User: The target is a DNA-binding helix-turn-helix protein from Capnocytophaga: MKKYTNLEEATEKVDSVLTKIRKLRLAQQLSCEQMGDILGVDTTTYRRIENGQHRLRVETLITIAKALGTTIYSLLEEPNISHTLAEG

The starting nanobody is: QVQLQESGGGLVQAGSSLRLACAATGSIISDLNVGWYRQAPGKQRGMVAIINFFGVLRYADSVKGRFTISRDNAKNTVYLQMNSLKPEDTATYYCHALRQGLSLPDDELPEYWGQGTQVTVSS

In silico complex, binder last:
């Protein structure tokens, strides 16, 4: 049996984080160009990061959180850490 | 629970200056991402300037070099200094706050809007 549960959970968590990043950016009406300027990357690279088409390094996540006025704790927060459910 | 009160709008001639103020109650202003947004008739609301809770500043390209956002923690107020006003700056200006905090479900961002203040710039 192949067990990819921990990697699959991390991948799903990253997708959830990217969704929250996009929502926070859009709520503040910040462009991908403005985000790229903050990160020191071009607009296309930022867009690929936000869409999950580019590796999301921890340093990049910290910088994005600062740019959006949030914390990595808020982006990573999972309300259900005390009672883990089977993934459905 | 966070309440935002805008002030400082008015009718001015092109080239004039105005300072908008957004006073907050129900939260410490430095815990908020605060921005000014504007909407002209027939246009969508657009970002003008943001000062986030880290103090990172953002400006729309159309106002860079003319507008300055700042925060006065003692007065719990965010200001927008608007210099060299142009007729195209005519709009209702809204203060927006987004609480720094825990992430929320899809449609429940902890955001707050003021009622708006009118800025009219005549040529």
């Amino acid at each position: 049996m192949k067990k990819y549960t921990n990697l699959e959970e991390a991948t799903e968590k990253v997708d959830s984080v990217l969704t929250k990043i996009r929502k926070l950016r859009l709520a503040q009406q910040l462009s991908c160009e403005q985000m790229g300027d903050i990160l020191g990357v071009d607009t296309t690279t930022y867009r690929r990061i936000e869409n999950g088409q580019h590796r999301l390094r921890v340093e990049t996540l910290i910088t994005i959180a600062k740019a959006l006025g949030t914390t990595i704790y808020s982006l990573l927060e999972e309300p259900n850490i005390s009672h883990t459910l089977a993934e459905g | 629970q966070v309440q935002l009160q805008e002030s400082g709008g008015g009718l001015v001639q092109a080239g004039s200056s105005l300072r908008l103020a957004c006073a907050a109650t129900g939260s410490i202003i430095s815990d908020l991402n605060v921005g000014w947004y504007r909407q002209a008739p027939g246009k969508q609301r657009g970002m003008v300037a943001i000062i986030n809770f880290f103090g990172v500043l953002r400006y729309a390209d159309s106002v860079k070099g003319r507008f300055t956002i700042s925060r006065d923690n003692a007065k719990n107020t965010v200001y927008l200094q608007m210099n060299s006003l142009k007729p195209e700056d005519t709009a209702t200006y809204y203060c927006h706050a987004l609480r720094q905090g825990l992430s929320l479900p899809d449609d429940e961002l902890p955001e707050y809007w003021g009622q708006g203040t009118q800025v009219t710039v005549s040529s």

How does it sit?

Model: Structures and binding effects here are all predictions from modelled interfaces, not measurements. Numbering is sequential along each chain, not by an antibody scheme.

The binder's Asn33 and Asn52 hydrogen-bond to the target's backbone from Lys66 to Gly69, where a helix ends in a loop, and its Phe53, Phe54 and Val56 pack alongside. Its framework residues Tyr37 and Met47, with Ile50 and Leu98, engage the target's Leu24 and Gln28 to Leu30. Substitutions are always in the binder, and the residues they touch are the target's.

User: The first candidate is R58F+Q100L. Arg58 in CDR2 touches Leu30 and Ile38 and hydrogen-bonds to Ala67's backbone; Gln100 in CDR3 grazes Gly69 and Thr71. True or false: predicted binding is weaker than at the start.

Model: False; it is predicted to be far tighter, making this the incumbent. Phe58 packs against Leu30, Gln34, Ile38 and Ala67, Leu100 meets Gly69 and Thr70, and the binder's Arg45 gains a backbone hydrogen bond to Gln29. Nonpolar side chains probably suit these surfaces, though the credit cannot be divided.

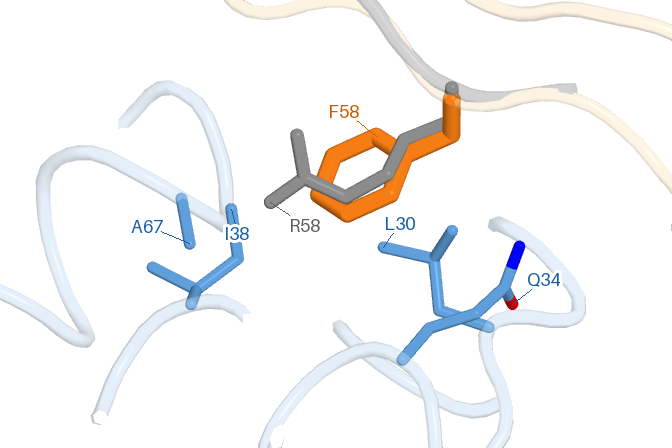
R58F beside the target's Leu30, Gln34, Ile38 and Ala67, with the old side chain gray, the new orange and target residues blue. Dashes in these pictures mark polar contacts in a single prediction; the text follows the consensus of the predictions, so the two can differ.

User: Phe54 in CDR2 rests on Lys66, Gly69 and Thr70; Leu109 in CDR3 brushes Lys23, Leu24 and Ala27. Is predicted binding diminished in F54I+L109E?

Model: Yes, severely, and no reliable pose emerges. Losing a flat ring or placing a charge near Leu24 could each be responsible.

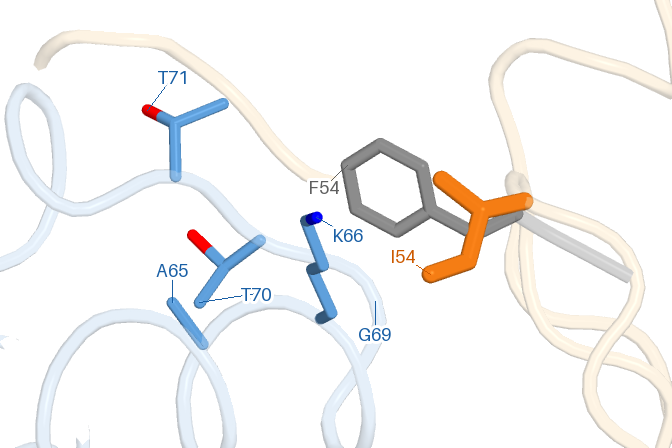
F54I near the target's Lys66, Gly69 and Thr70.

User: Phe58 covers the Leu30 and Ile38 patch, and neighbouring Tyr59's backbone hydrogen-bonds to Gln34. How does F58I+Y59K look?

Model: Poor; predicted binding deteriorates. Ile58 keeps Leu30 and Ile38 but loses Gln34 and Ala67, while Lys59 only skims Gln34. Either loss may matter.

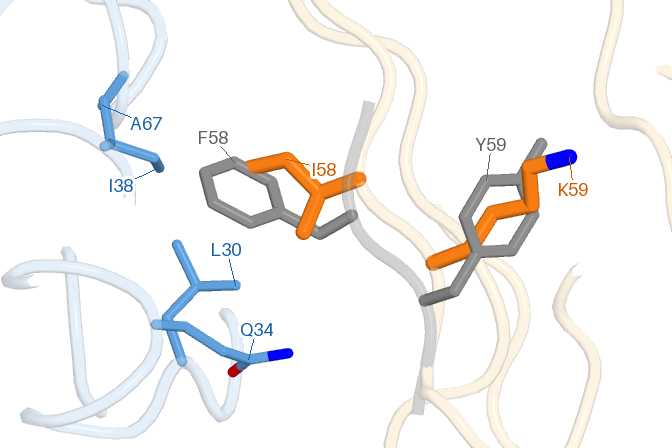
F58I+Y59K with the target's Leu30, Gln34, Ile38 and Ala67.

User: Would F58W, a larger ring on Phe58's patch, be a gain or a loss?

Model: A predicted loss. Trp58 touches Leu30, Gln34 and Ile38 and hydrogen-bonds to Ala67's backbone, and the binder's Leu109 reaches Leu24. But Asn33 loses its bond to the target's Gly69, and Tyr37 its packing on Gln28, suggesting that the bulk shifts the binder.

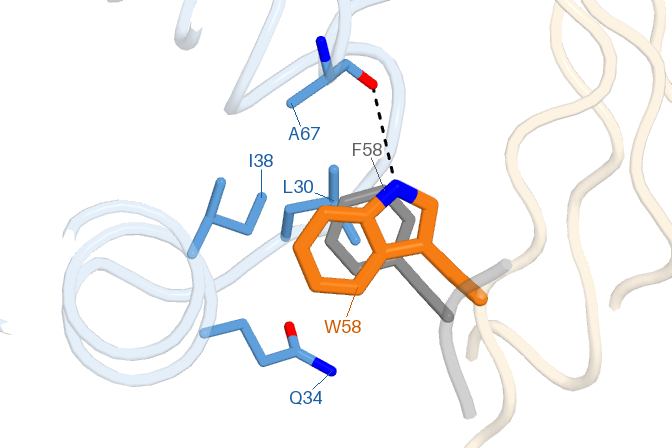
F58W amid the target's Leu30, Gln34, Ile38 and Ala67.

User: Asn52 in CDR2 bonds to the backbone of Lys66 and Ala67; Leu102 in CDR3 lies against Tyr73. True or false: N52H+L102R is predicted to bind less tightly than the incumbent.

Model: True, by a wide margin. His52 bonds to Gln28 and Gly69 instead, and Arg102 trades Tyr73 for a backbone bond to Ser74. The binder's Asn33, Phe54 and Phe58 each lose a contact. Asparagine may fit the helix end better, but its effect is not isolated.

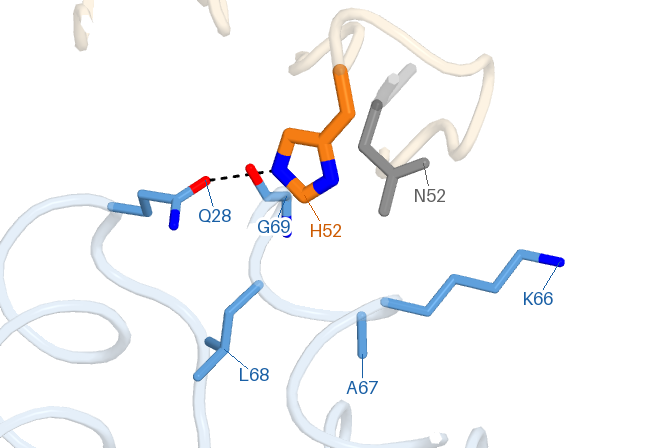
N52H beside the target's Gln28 and Lys66 to Gly69.

User: Phe58 spans its patch, and Leu104 in CDR3 touches Leu24. Does F58V+L104V diminish predicted binding?

Model: No, it is about undiminished, and the incumbent stays. Val58 keeps only Leu30 and Gln34, while Val104 grazes Ser74 and Glu77. These thinner contacts don't explain the tie.

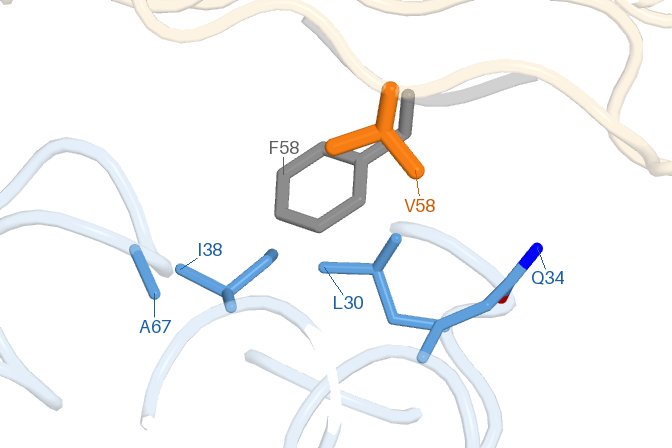
F58V with the target's Leu30, Gln34, Ile38 and Ala67.

User: Ile50 in CDR2 sits on Gln28 and Leu30, and Leu104 on Leu24. How does I50Y+L104F look?

Model: Unremarkable, with predicted binding roughly unchanged, so neither is kept. Phe104 still meets Leu24, Tyr50 retains only Gln28, and the binder's Tyr37 stops packing on Gln28. The rings apparently fit without adding useful contact.

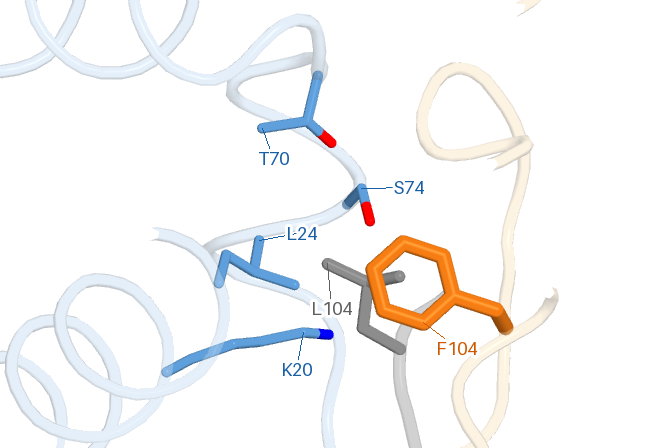
L104F near the target's Lys20, Leu24 and Ser74, with the old binder laid onto the new pose.

User: Ser103 in CDR3 only brushes Glu77. Would S103G be a gain or a loss?

Model: A large predicted loss. Gly103 holds no steady contact, but so small a change in contacts hardly explains it. Glycine may make the loop too flexible.

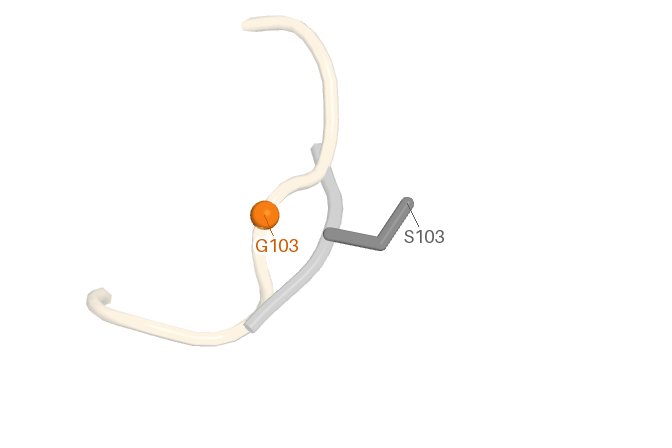
S103G, with the old binder laid onto the new pose and no target residue close enough to draw.

User: Phe58 fills its patch, and in CDR3 Asp106's backbone hydrogen-bonds to Lys23. True or false: F58R+D106P weakens predicted binding.

Model: True, drastically, leaving no trustworthy pose. Arginine returns a charge to a largely nonpolar patch, and proline restricts the backbone. The starting design docks with Arg58, so that reversal alone may not explain the collapse.

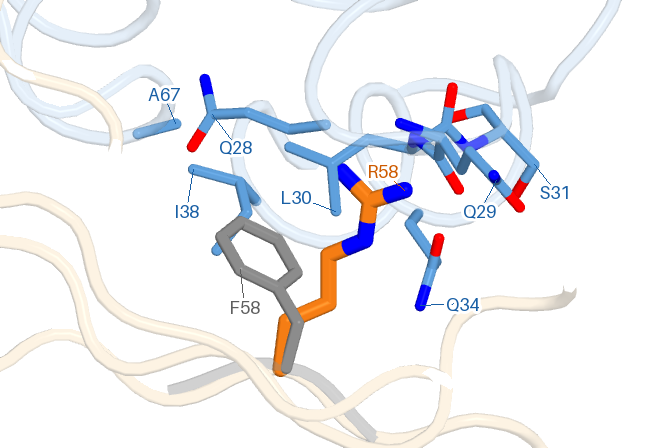
F58R near the target's Leu30, Gln34, Ile38 and Ala67, with the variant laid onto the incumbent's pose.

User: Tyr59 reaches Gln34 through its backbone. Is predicted binding diminished in Y59N?

Model: Yes, greatly, and the binder cannot be placed with confidence. Asparagine could make the same backbone bond, so perhaps the tyrosine ring supports the nanobody's own structure.

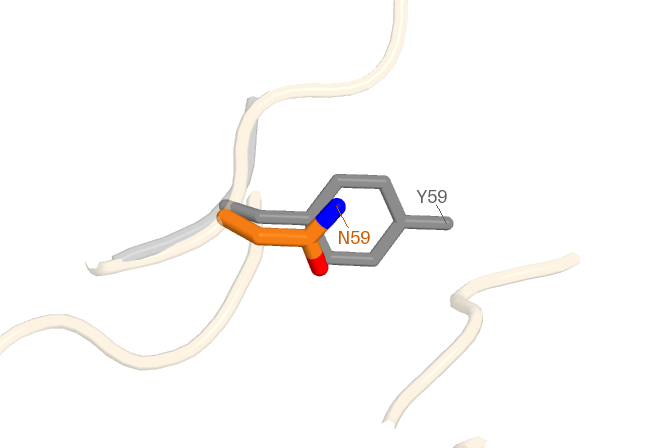
Y59N, with the variant laid onto the incumbent's pose and no target residue close enough to draw.

User: How does F58G look, removing the ring that meets Leu30, Gln34, Ile38 and Ala67?

Model: Very poor; predicted binding drops sharply. Gly58 makes no lasting contact, and the binder's Arg45, Met47 and Ile50 lose contacts with Gln28 or Gln29. CDR3 picks up Lys23, Leu24 and Pro79, which apparently cannot compensate for the uncovered patch.

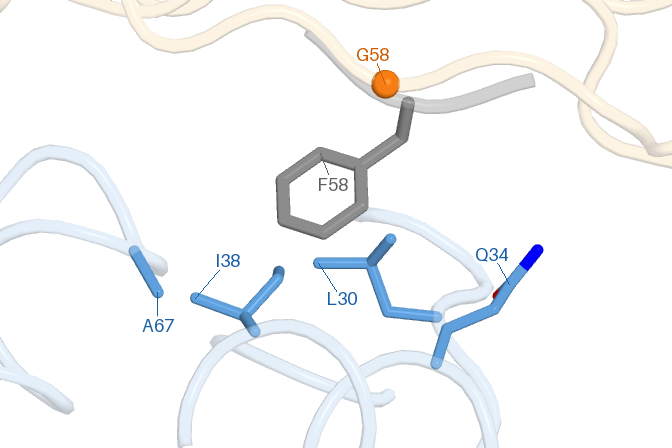
F58G opposite the target's Leu30, Gln34, Ile38 and Ala67.

User: Phe54 and Leu100 both pack against Gly69 and Thr70, and Phe54 also against Lys66. Would F54G+L100R be a gain or a loss?

Model: A heavy predicted loss, with no dependable pose. Both substitutions probably strip nonpolar cover from the same target loop, and their effects cannot be separated.

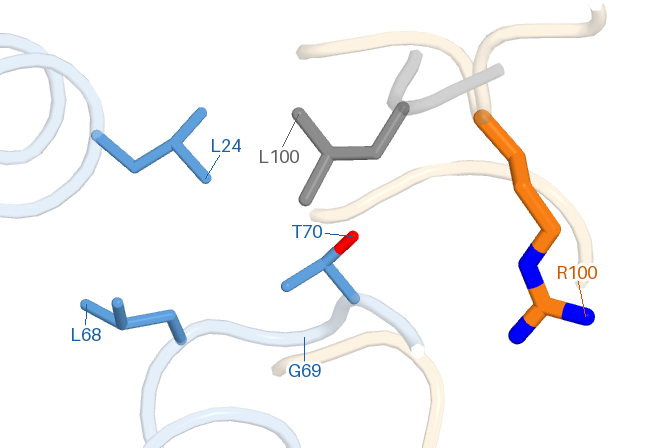
L100R near the target's Leu24, Leu68, Gly69 and Thr70, with the variant laid onto the incumbent's pose.

User: Asn33 in CDR1 hydrogen-bonds to Gln28 and the backbone of Leu68 and Gly69. True or false: N33Y is predicted to bind less tightly.

Model: True, far less, and no convincing pose remains. Tyrosine is probably too large for this spot and cannot reproduce the small amide's bonds.

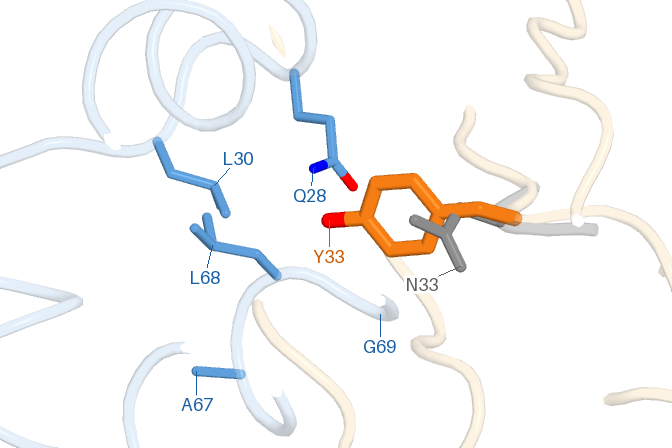
N33Y beside the target's Gln28, Leu68 and Gly69, with the variant laid onto the incumbent's pose.

User: Does F58N, replacing the ring across Leu30, Gln34, Ile38 and Ala67, diminish predicted binding?

Model: Yes, it is diminished. Asn58 reaches only Leu30, and a short polar group is likely a poor partner for this greasy surface.

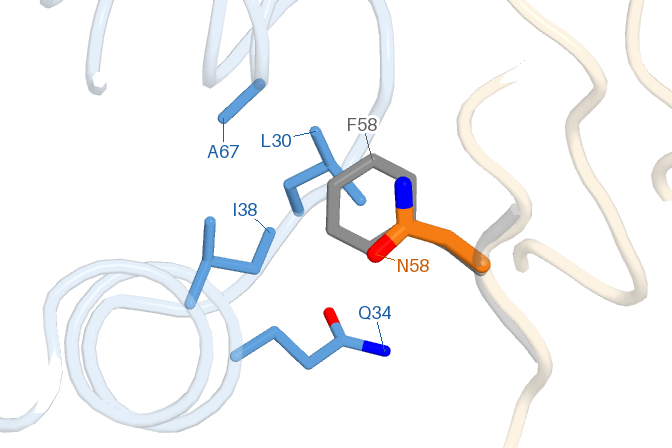
F58N facing the target's Leu30, Gln34, Ile38 and Ala67.

User: Asp106 contacts Lys23 through a backbone hydrogen bond. How does D106V look?

Model: Promising: predicted binding improves, and this becomes the incumbent. Val106 keeps that bond and packs against Lys20, while the binder's Leu104 gains Ser74. The aspartate shows no salt bridge despite the nearby lysines, so valine may do more by lying against Lys20's hydrocarbon stem.

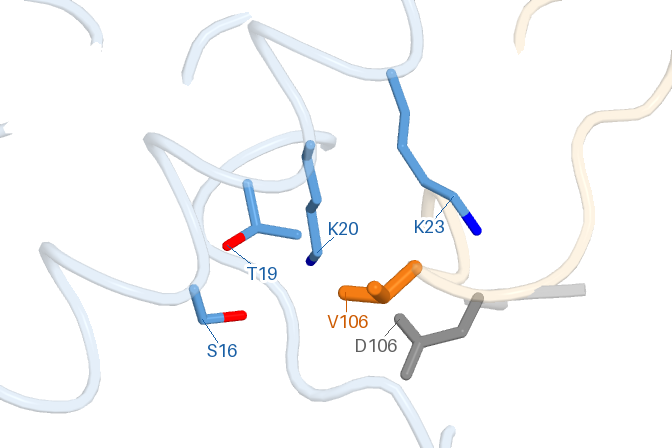
D106V by the target's Ser16, Thr19, Lys20 and Lys23.

User: In this incumbent, Leu109 rests on Lys23. Would L109Y be a gain or a loss?

Model: Neither, as predicted binding is about level, so Leu109 stays. Tyr109 merely brushes Ser74, Asn33 loses its bond to the target's Gly69, and Leu104 its packing on Ser74. The contacts don't show what offsets this.

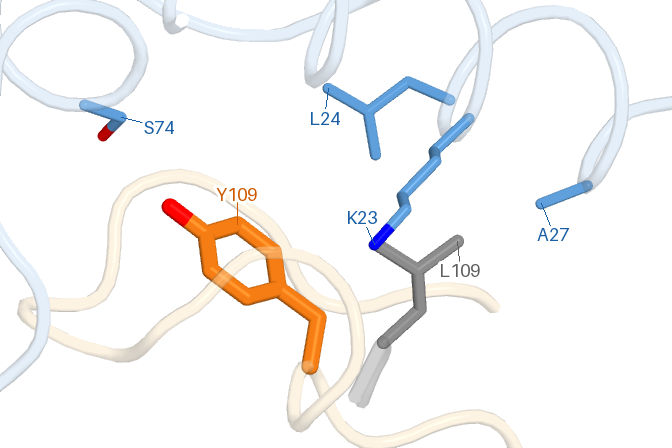
L109Y near the target's Lys23, Leu24, Ala27 and Ser74.

User: Leu109 touches Lys23, while Pro110 has no steady contact. True or false: L109Y+P110S is predicted to bind less tightly than the incumbent.

Model: True, much less, with no credible pose. Since L109Y alone is neutral, P110S is implicated, at least in this pairing. Proline's rigidity may hold CDR3 in shape.

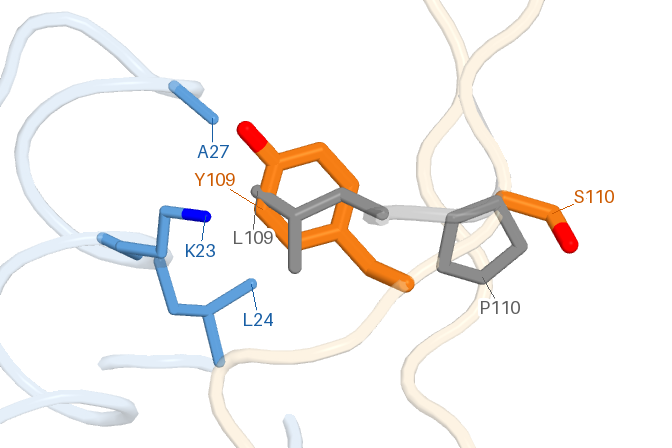
L109Y+P110S near the target's Lys23, Leu24 and Ala27, with the variant laid onto the incumbent's pose.

User: Which design is best overall, and what does this target want?

Model: R58F+Q100L+D106V has a confidently modelled interface and is predicted to bind far better than the start: QVQLQESGGGLVQAGSSLRLACAATGSIISDLNVGWYRQAPGKQRGMVAIINFFGVLFYADSVKGRFTISRDNAKNTVYLQMNSLKPEDTATYYCHALRLGLSLPVDELPEYWGQGTQVTVSS

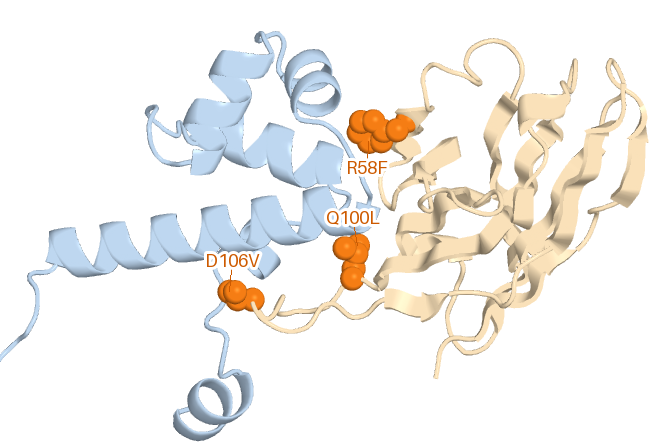
The final complex, with the target pale blue, the binder pale orange and the changed side chains as orange spheres.

The predictions favor small amides at binder positions 33 and 52, bonding to the target's backbone from Lys66 to Gly69, with Phe54 and Leu100 packed nearby. The evidence for 52, 54 and 100 comes only from paired substitutions. Framework residues Tyr37, Arg45 and Met47 hold the target's Gln28 and Gln29 in the model, though they are untested.

At binder position 58, the predictions favor phenylalanine over the target's Leu30 and Ile38 patch. Tryptophan, asparagine and glycine all do worse, while valine ties in one pairing. At 106, they prefer valine to aspartate beside the target's Lys20.

Larger rings at binder positions 50, 104 and 109 bring no predicted gain. Avoid bulk at 33, and avoid casually replacing Tyr59, Ser103 or Pro110, which have little side-chain contact with the target but may keep the binder in shape.